Side-chain swaps in a minibinder against a bacterial antitoxin

The target was a bacterial antitoxin, possibly a single domain of it.

Target sequence: MDALTYSYTRQHLTAVMDQVNEDRAPVLVTRQNGKPVVMMSLDDYNALEETAYLLRSPENARRLAASIEQLRRGGGQARELDEGNETPDAD

Starting binder sequence: MSKKLKKAIKKIEKQAKKDVKSVVENAGDYQDEILLLIAARSAAQIARAQIEASGGSPKDYVFPDEIFQALSEVYSLIEKEYKKELKKLKQ

Modelled complex:
């Protein structure tokens, strides 16, 4: 995700919009004394909305949550003192 | 999982790492919000790649279990990369 200043984006708006659509990658627009804004293509926005809709399914949400929990536990919740596991990036 | 889908997922993961670096360097107080966007966008791209590979329709699509593992691994990768990039900024 490229970070561009407000001044640069204002001066090159067409090129920035073309970059966002062509690369299908959002741009972070920063200001010195303001809140940043994310500029993203309509296709990316629609894909986000579509994924949110699919993940609202109780079955899909449960499956995703279960997979995240399993990954964070490292699959070894019954292990007592496993010093072989690496840094625990769990919860 | 097909070879084409695995390749697409690796490309999505590579881009997510670059986006995390940009967010850490440029987002200031809004890092968490933009990291959530990166995660949501990566998940949407993986979900879309799976639907395309299966020839299915996005309406009421039921994902195979291995896709939920890929989704959770991208989430973990984003968190890991975020912590790594934060360390680089601190002395």
């Amino acid at each position: 995700m490229d970070a561009l200043t407000y001044s640069y984006t204002r001066q090159h708006l067409t090129a920035v919009m073309d970059q966002v659509n062509e690369d299908r990658a959002p741009v972070l627009v920063t200001r010195q004394n303001g809140k940043p804004v994310v500029m993203m293509s309509l296709d990316d926005y629609n894909a986000l909305e579509e994924t949110a809709y699919l993940l609202r399914s109780p079955e899909n949400a449960r499956r995703l949550a279960a997979s995240i929990e399993q990954l964070r536990r490292g699959g070894g919740q019954a292990r007592e003192l496993d010093e072989g596991n690496e840094t625990p990036d769990a919860d | 999982m097909s070879k084409k889908l695995k390749k697409a997922i690796k490309k999505i993961e590579k881009q997510a790492k670059k986006d995390v670096k940009s967010v850490v360097e440029n987002a200031g107080d809004y890092q968490d919000e933009i990291l959530l966007l990166i995660a949501a966008r990566s998940a949407a791209q993986i979900a879309r790649a799976q639907i395309e590979a299966s020839g299915g329709s996005p309406k009421d699509y039921v994902f195979p279990d291995e896709i939920f593992q890929a989704l959770s691994e991208v989430y973990s990768l984003i968190e890991k990369e975020y912590k790594k990039e934060l360390k680089k900024l601190k002395q």

All structures and effects on binding described here came from computation, not from measurement.

1. The first candidate carried Q15F/V62E. Binder Q15, in helix 1, had grazed target M1, and loop residue V62 had grazed target R63. Predicted binding was reduced, and the starting design remained the incumbent. The candidate could not be placed reliably on the target, so no contacts were available to explain the loss.

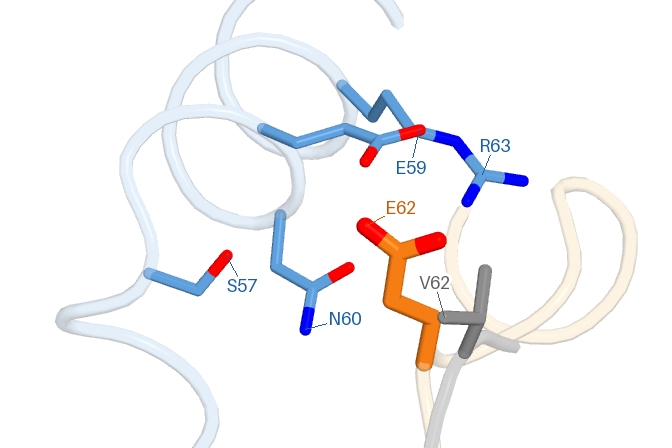
V62E laid onto the earlier pose, with the old side chain in gray, the new one in orange, and target S57, E59, N60 and R63 in blue. Dashes in these pictures mark polar contacts in a single prediction; the description keeps to bonds found in a majority of the models.

2. L37F/V62I changed a helix 2 leucine that rested on target V38 and the loop valine near target R63. Computed binding went up, and this candidate became the incumbent. F37 reached target M1, P26, V38 and M40, while I62 still only brushed R63. Binder I34 and I38 gained contacts with target P36 and M1, respectively, although helix 3 lost contacts with target L71 and R72. The ring probably filled a nonpolar patch better than leucine had, but neither swap was tested alone.

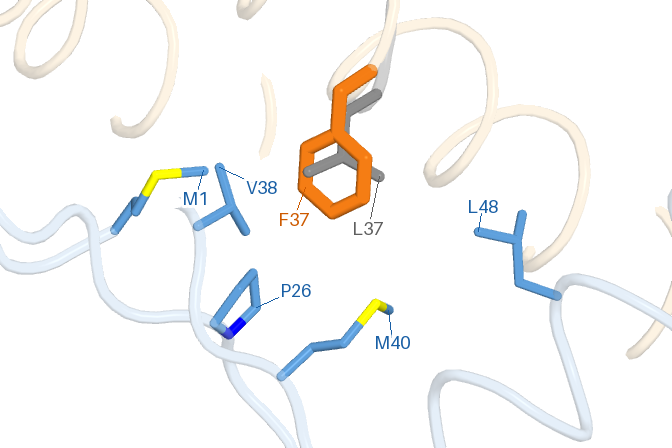
L37F with target M1, P26, V38, M40 and L48.

3. P64Q replaced a loop proline just before helix 3 that made marginal contact with target R63. Predicted binding fell sharply, and the swap was dropped. No dependable bound structure emerged. Since proline restricts the backbone, it may have mattered by holding the loop in shape for its neighbors.

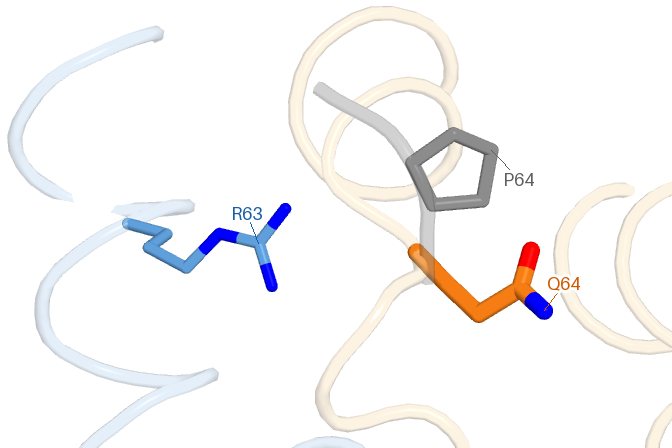
P64Q superimposed on the earlier pose, beside target R63.

4. This candidate combined D19S/A40E/A44F/I62L. In helix 1, D19 had lain against target M1 and hydrogen-bonded to its backbone. In helix 2, A40 had skimmed target L48, and A44 had sat against target L48 and T51. Loop residue I62 had brushed target R63. Predicted binding was essentially unchanged, so the incumbent stayed. S19 preserved both M1 interactions, E40 found no stable partner, F44 extended to target A52 and L55, and L62 met target E59. The binder loop gained contacts with target N60 but lost that between F63 and target L54. Gains and losses may have canceled.

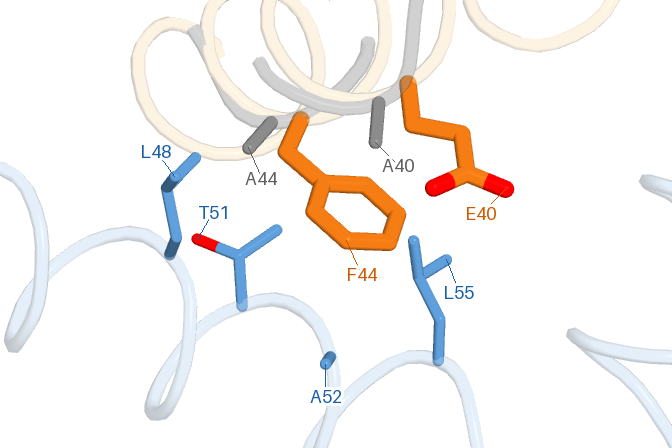
A44F and A40E with target L48, T51, A52 and L55.

5. F37S/A44S put serines in helix 2, where F37 had covered target M1, P26, V38 and M40 and A44 had touched target L48 and T51. The candidate was predicted to bind far more weakly and was discarded. Its position on the target was uncertain. Small polar side chains probably suited these largely nonpolar surfaces poorly, though the cost could not be divided between the swaps.

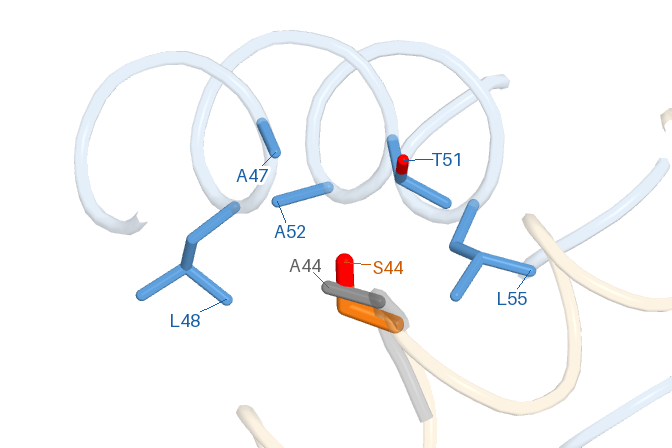
A44S with target A47, L48, T51, A52 and L55.

6. Next came I38Y/P58V/F68Q/E79Y. Helix 2 residue I38 had contacted target M1, and loop residue P58 target E50. In helix 3, F68 had lain across target N60, R63 and L64, with a backbone hydrogen bond to S67, while E79 had no lasting contact. Computed binding went down steeply, leaving the incumbent in place. With no trustworthy complex, the cause stayed open, although crowding of target M1 by the bulkier Y38 was one possibility.

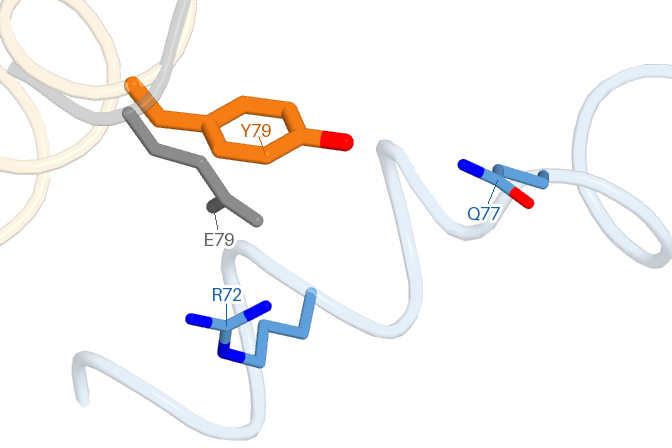
E79Y overlaid on the earlier pose, with target R72 and Q77.

7. S22T/R41L/F68A/E85Q involved all three helices. S22, in helix 1, had hydrogen-bonded to the backbone of target M1. R41, in helix 2, had touched target P26, bonded to the R24 backbone and formed a salt bridge with D44. In helix 3, the F68 ring had covered target N60, R63 and L64, and E85 had no regular partner. Predicted binding was improved, and all four swaps were carried forward. T22 kept its hydrogen bond and added packing against target M1 and A3. L41 lay against target P26, D44 and L48, A68 packed only against target R63, and Q85 stayed free. Binder Y61 gained a backbone hydrogen bond to target N60, and I62 reached target E59. The new packing plausibly outweighed the lost salt bridge and ring, but no single swap could be credited.

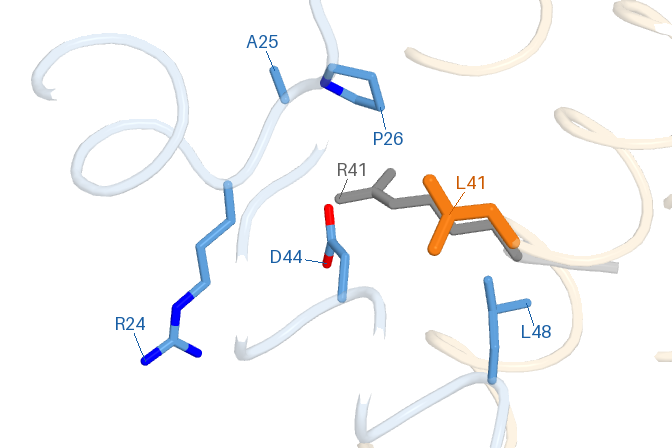
R41L with target R24, A25, P26, D44 and L48.

8. K59A shortened a loop lysine that scarcely touched target Y53. The candidate was predicted to bind more weakly and was set aside. A59 made the same faint contact, so the contacts did not explain the result. Losing a positive charge near a target with a net negative charge may have contributed.

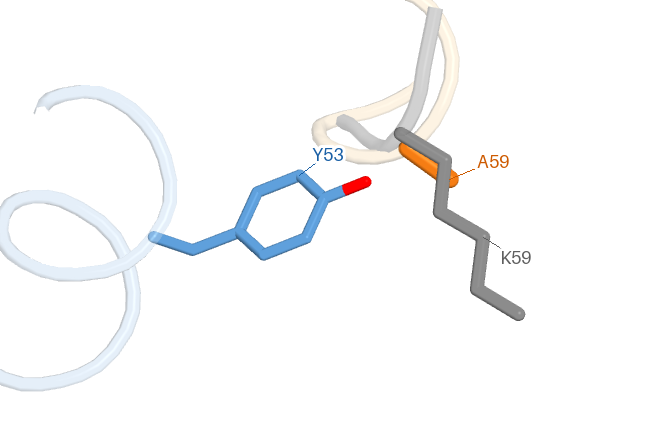
K59A beside target Y53, with the old binder laid onto the new pose.

9. Y30D/P58M altered two loops. Binder Y30 had leaned on target K35 and P36, and P58 by now only skimmed target Y53 and L54. Computed binding held about level, and the incumbent was retained. D30 kept both partners, while M58 settled against target E50, Y53 and L54. Binder R48 also gained a salt bridge to target D43, and Q69 a backbone hydrogen bond to target S67. Either both swaps were close to neutral or one offset the other.

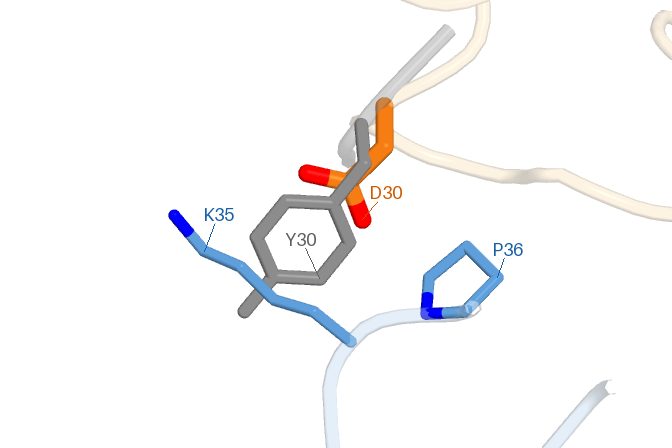
Y30D with target K35 and P36.

10. P58N replaced the same loop proline at the edge of target Y53 and L54. Predicted binding was about the same, and the swap was not kept. N58 made no persistent target contact, which suggested that neither the proline's light touch nor its rigidity had contributed much.

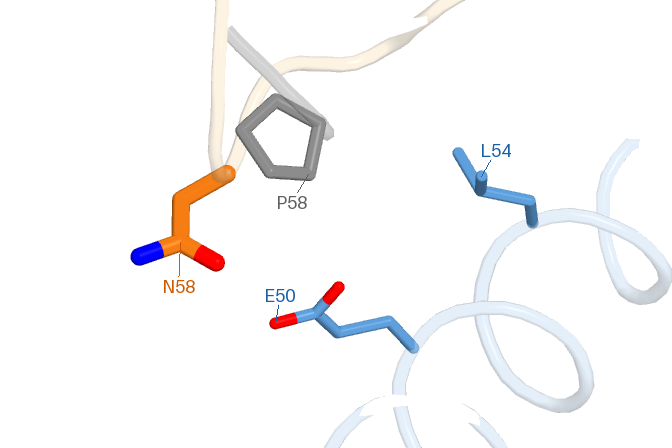
P58N with target E50 and L54.

11. In I62Q/L71F, the loop isoleucine had rested against target E59 and R63, and the helix 3 leucine had just reached target L64. Computed binding went down, so the incumbent stood. Q62 had no stable contact, whereas F71 pressed against target L64. Binder Y61 gained packing with target L54 but lost its backbone hydrogen bond to N60. A polar residue at 62 may have loosened the loop, though the ring at 71 could also have been responsible.

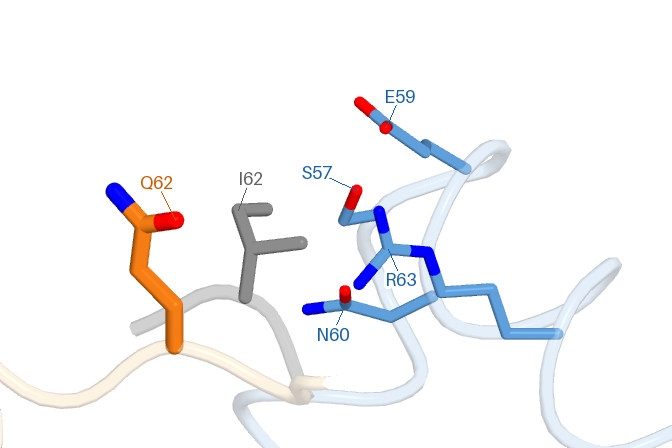
I62Q with target S57, E59, N60 and R63.

12. L41V trimmed the helix 2 leucine that spanned target P26, D44 and L48. Predicted binding was reduced, and leucine was retained. V41 touched only L48. Valine was probably too short to bridge this surface, and it is also less favorable in a helix.

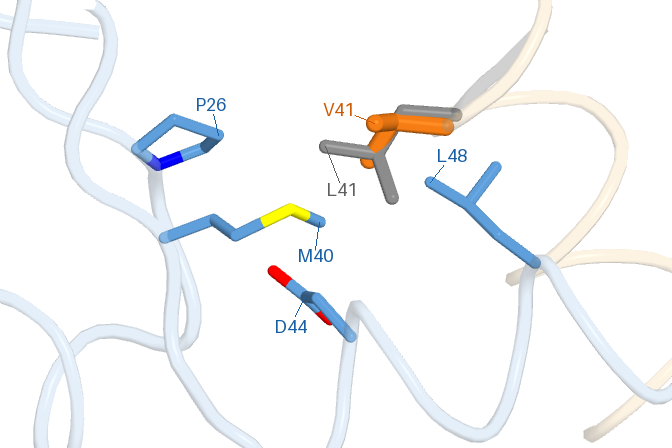
L41V with target P26, M40, D44 and L48.

13. P58M was made alone, at the loop proline that lightly touched target Y53 and L54. This candidate was predicted to bind more tightly and became the incumbent. M58 lay along target E50, Y53 and L54, and binder Y61 also met L54, although F63 lost a backbone hydrogen bond to target R63. The long, flexible methionine apparently covered surface that proline and asparagine could not. In hindsight, Y30D had probably canceled this benefit in candidate 9.

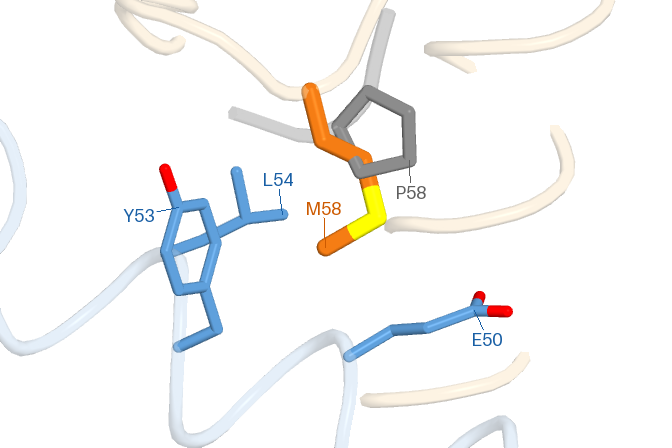
P58M with target E50, Y53 and L54.

14. Y30E/A44L changed the loop tyrosine on target K35 and P36 and the helix 2 alanine on target A47 and L48. Predicted binding was greatly reduced, and neither swap was adopted. E30 lost hold of the target, while L44 added target T51. Some contacts appeared elsewhere, but binder T22 and I34 both lost their packing against target M1, and I34 also left target L28. Removing the tyrosine may have unsettled this end of the interface. Bulk at 44 had been tolerated in candidate 4, though a cost from leucine could not be excluded.

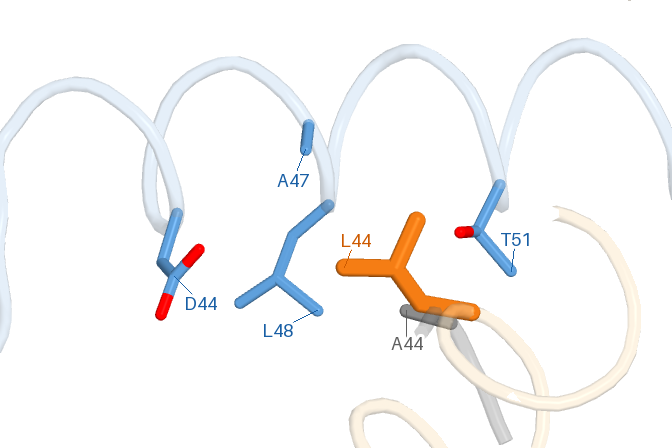
A44L with target D44, A47, L48 and T51.

15. D19E/Y30L/F37I/F63Y swapped four interface residues. Helix 1 residue D19 had held target M1, and helix 2 residue F37 had covered target M1, P26, V38 and M40. In the loops, Y30 had contacted target K35 and P36, and F63 target L54 and N60. Computed binding dropped a long way, and the incumbent was kept. No reliable binding arrangement was found. Losing the rings at 30 and 37 was a plausible cause, consistent with earlier candidates but not isolated here.

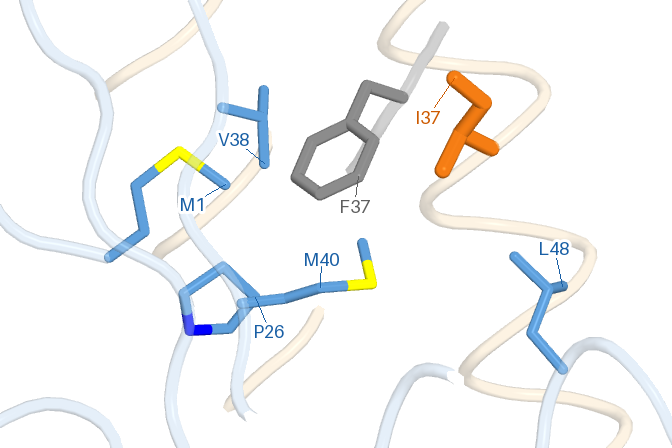
F37I with target M1, P26, V38, M40 and L48.

16. A43I/S54T/S72A changed two helix 2 residues with no sustained target contact, plus a helix 3 serine that hydrogen-bonded to target S67 and sat against S67 and I68. Computed binding went up, making this the incumbent. I43 grazed target T51, T54 remained unengaged, and A72 kept the packing without the hydrogen bond. A backbone hydrogen bond from binder A68 to target S67 was also lost. The contacts offered little explanation, though alanine's preference for helices may have helped at 72.

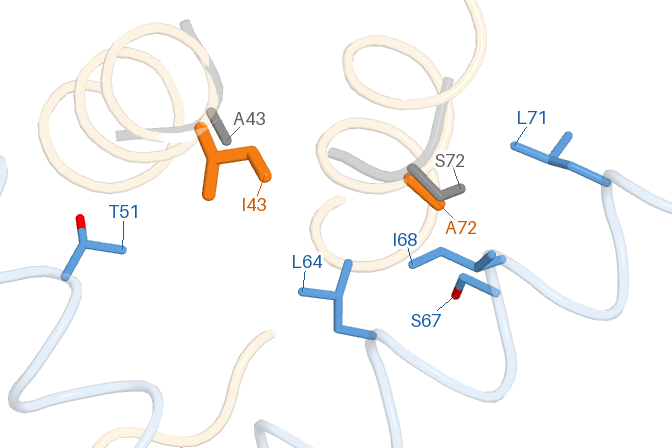
S72A and A43I with target T51, L64, S67, I68 and L71.

17. L71I exchanged the binder's helix 3 leucine, in faint contact with target L64, for its isomer. Predicted binding was reduced, and the swap was rejected. I71 packed more fully against L64, so the contacts did not account for the loss. Branching next to the backbone may have suited the helix less well.

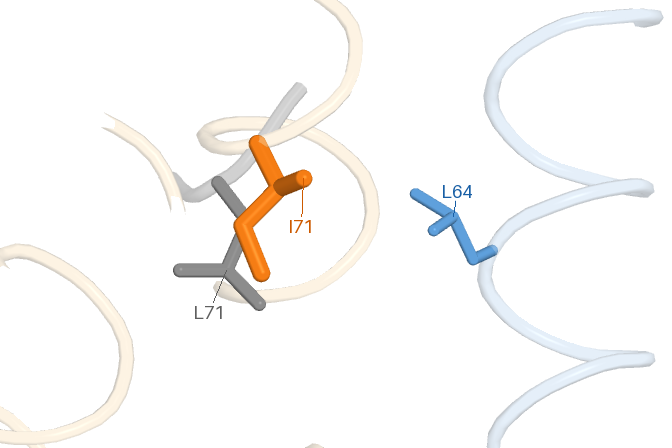
Binder swap L71I with target L64.

The best design overall was candidate 16, which carried S22T/L37F/R41L/A43I/S54T/P58M/V62I/F68A/S72A/E85Q. It was predicted to bind far more tightly than the starting design, and its interface was modeled with confidence.

Final binder sequence: MSKKLKKAIKKIEKQAKKDVKTVVENAGDYQDEILLFIAALSIAQIARAQIEATGGSMKDYIFPDEIAQALAEVYSLIEKEYKKQLKKLKQ

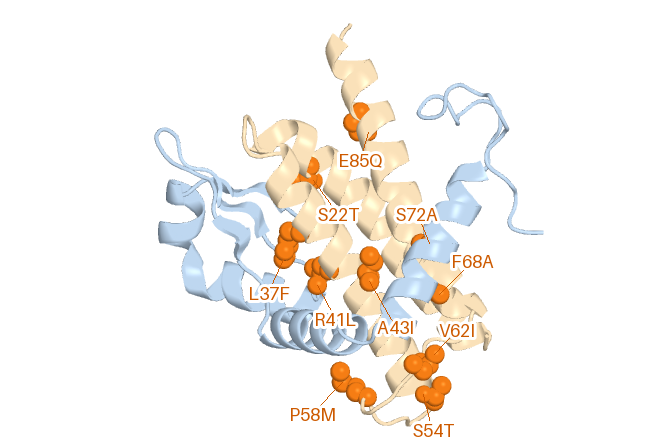
The whole final complex, with the target in pale blue, the binder in pale orange, and side chains that differ from the start as orange spheres.

The predictions favored broad nonpolar coverage of target M1, P26, V38, M40 and L48. Binder helix 2 supplied it through I34, I38, an aromatic ring at 37 and a leucine at 41, where valine fell short. Alanine sufficed at 44. Nearby, binder D19 and T22 hydrogen-bonded to the backbone of target M1, and tyrosine was the preferred residue at 30, against target K35 and P36.

Along the target's helices, the predictions favored a long nonpolar side chain at binder 58, reaching target E50, Y53 and L54. Binder Y61, I62 and F63 continued that coverage to target E59, N60 and R63, with P64 probably shaping the loop and D65 forming a salt bridge to target R63. Alanines were enough at binder 68 and 72.

The clearest swaps to avoid, each lowering predicted binding on its own, were P64Q above all, then K59A, L41V and L71I. Combined swaps argued less directly against acidic residues at binder 30, polar residues at 62 and removal of the ring at 37. Extra contact was no guarantee of tighter predicted binding, as the candidates altered at binder 44 and 71 showed.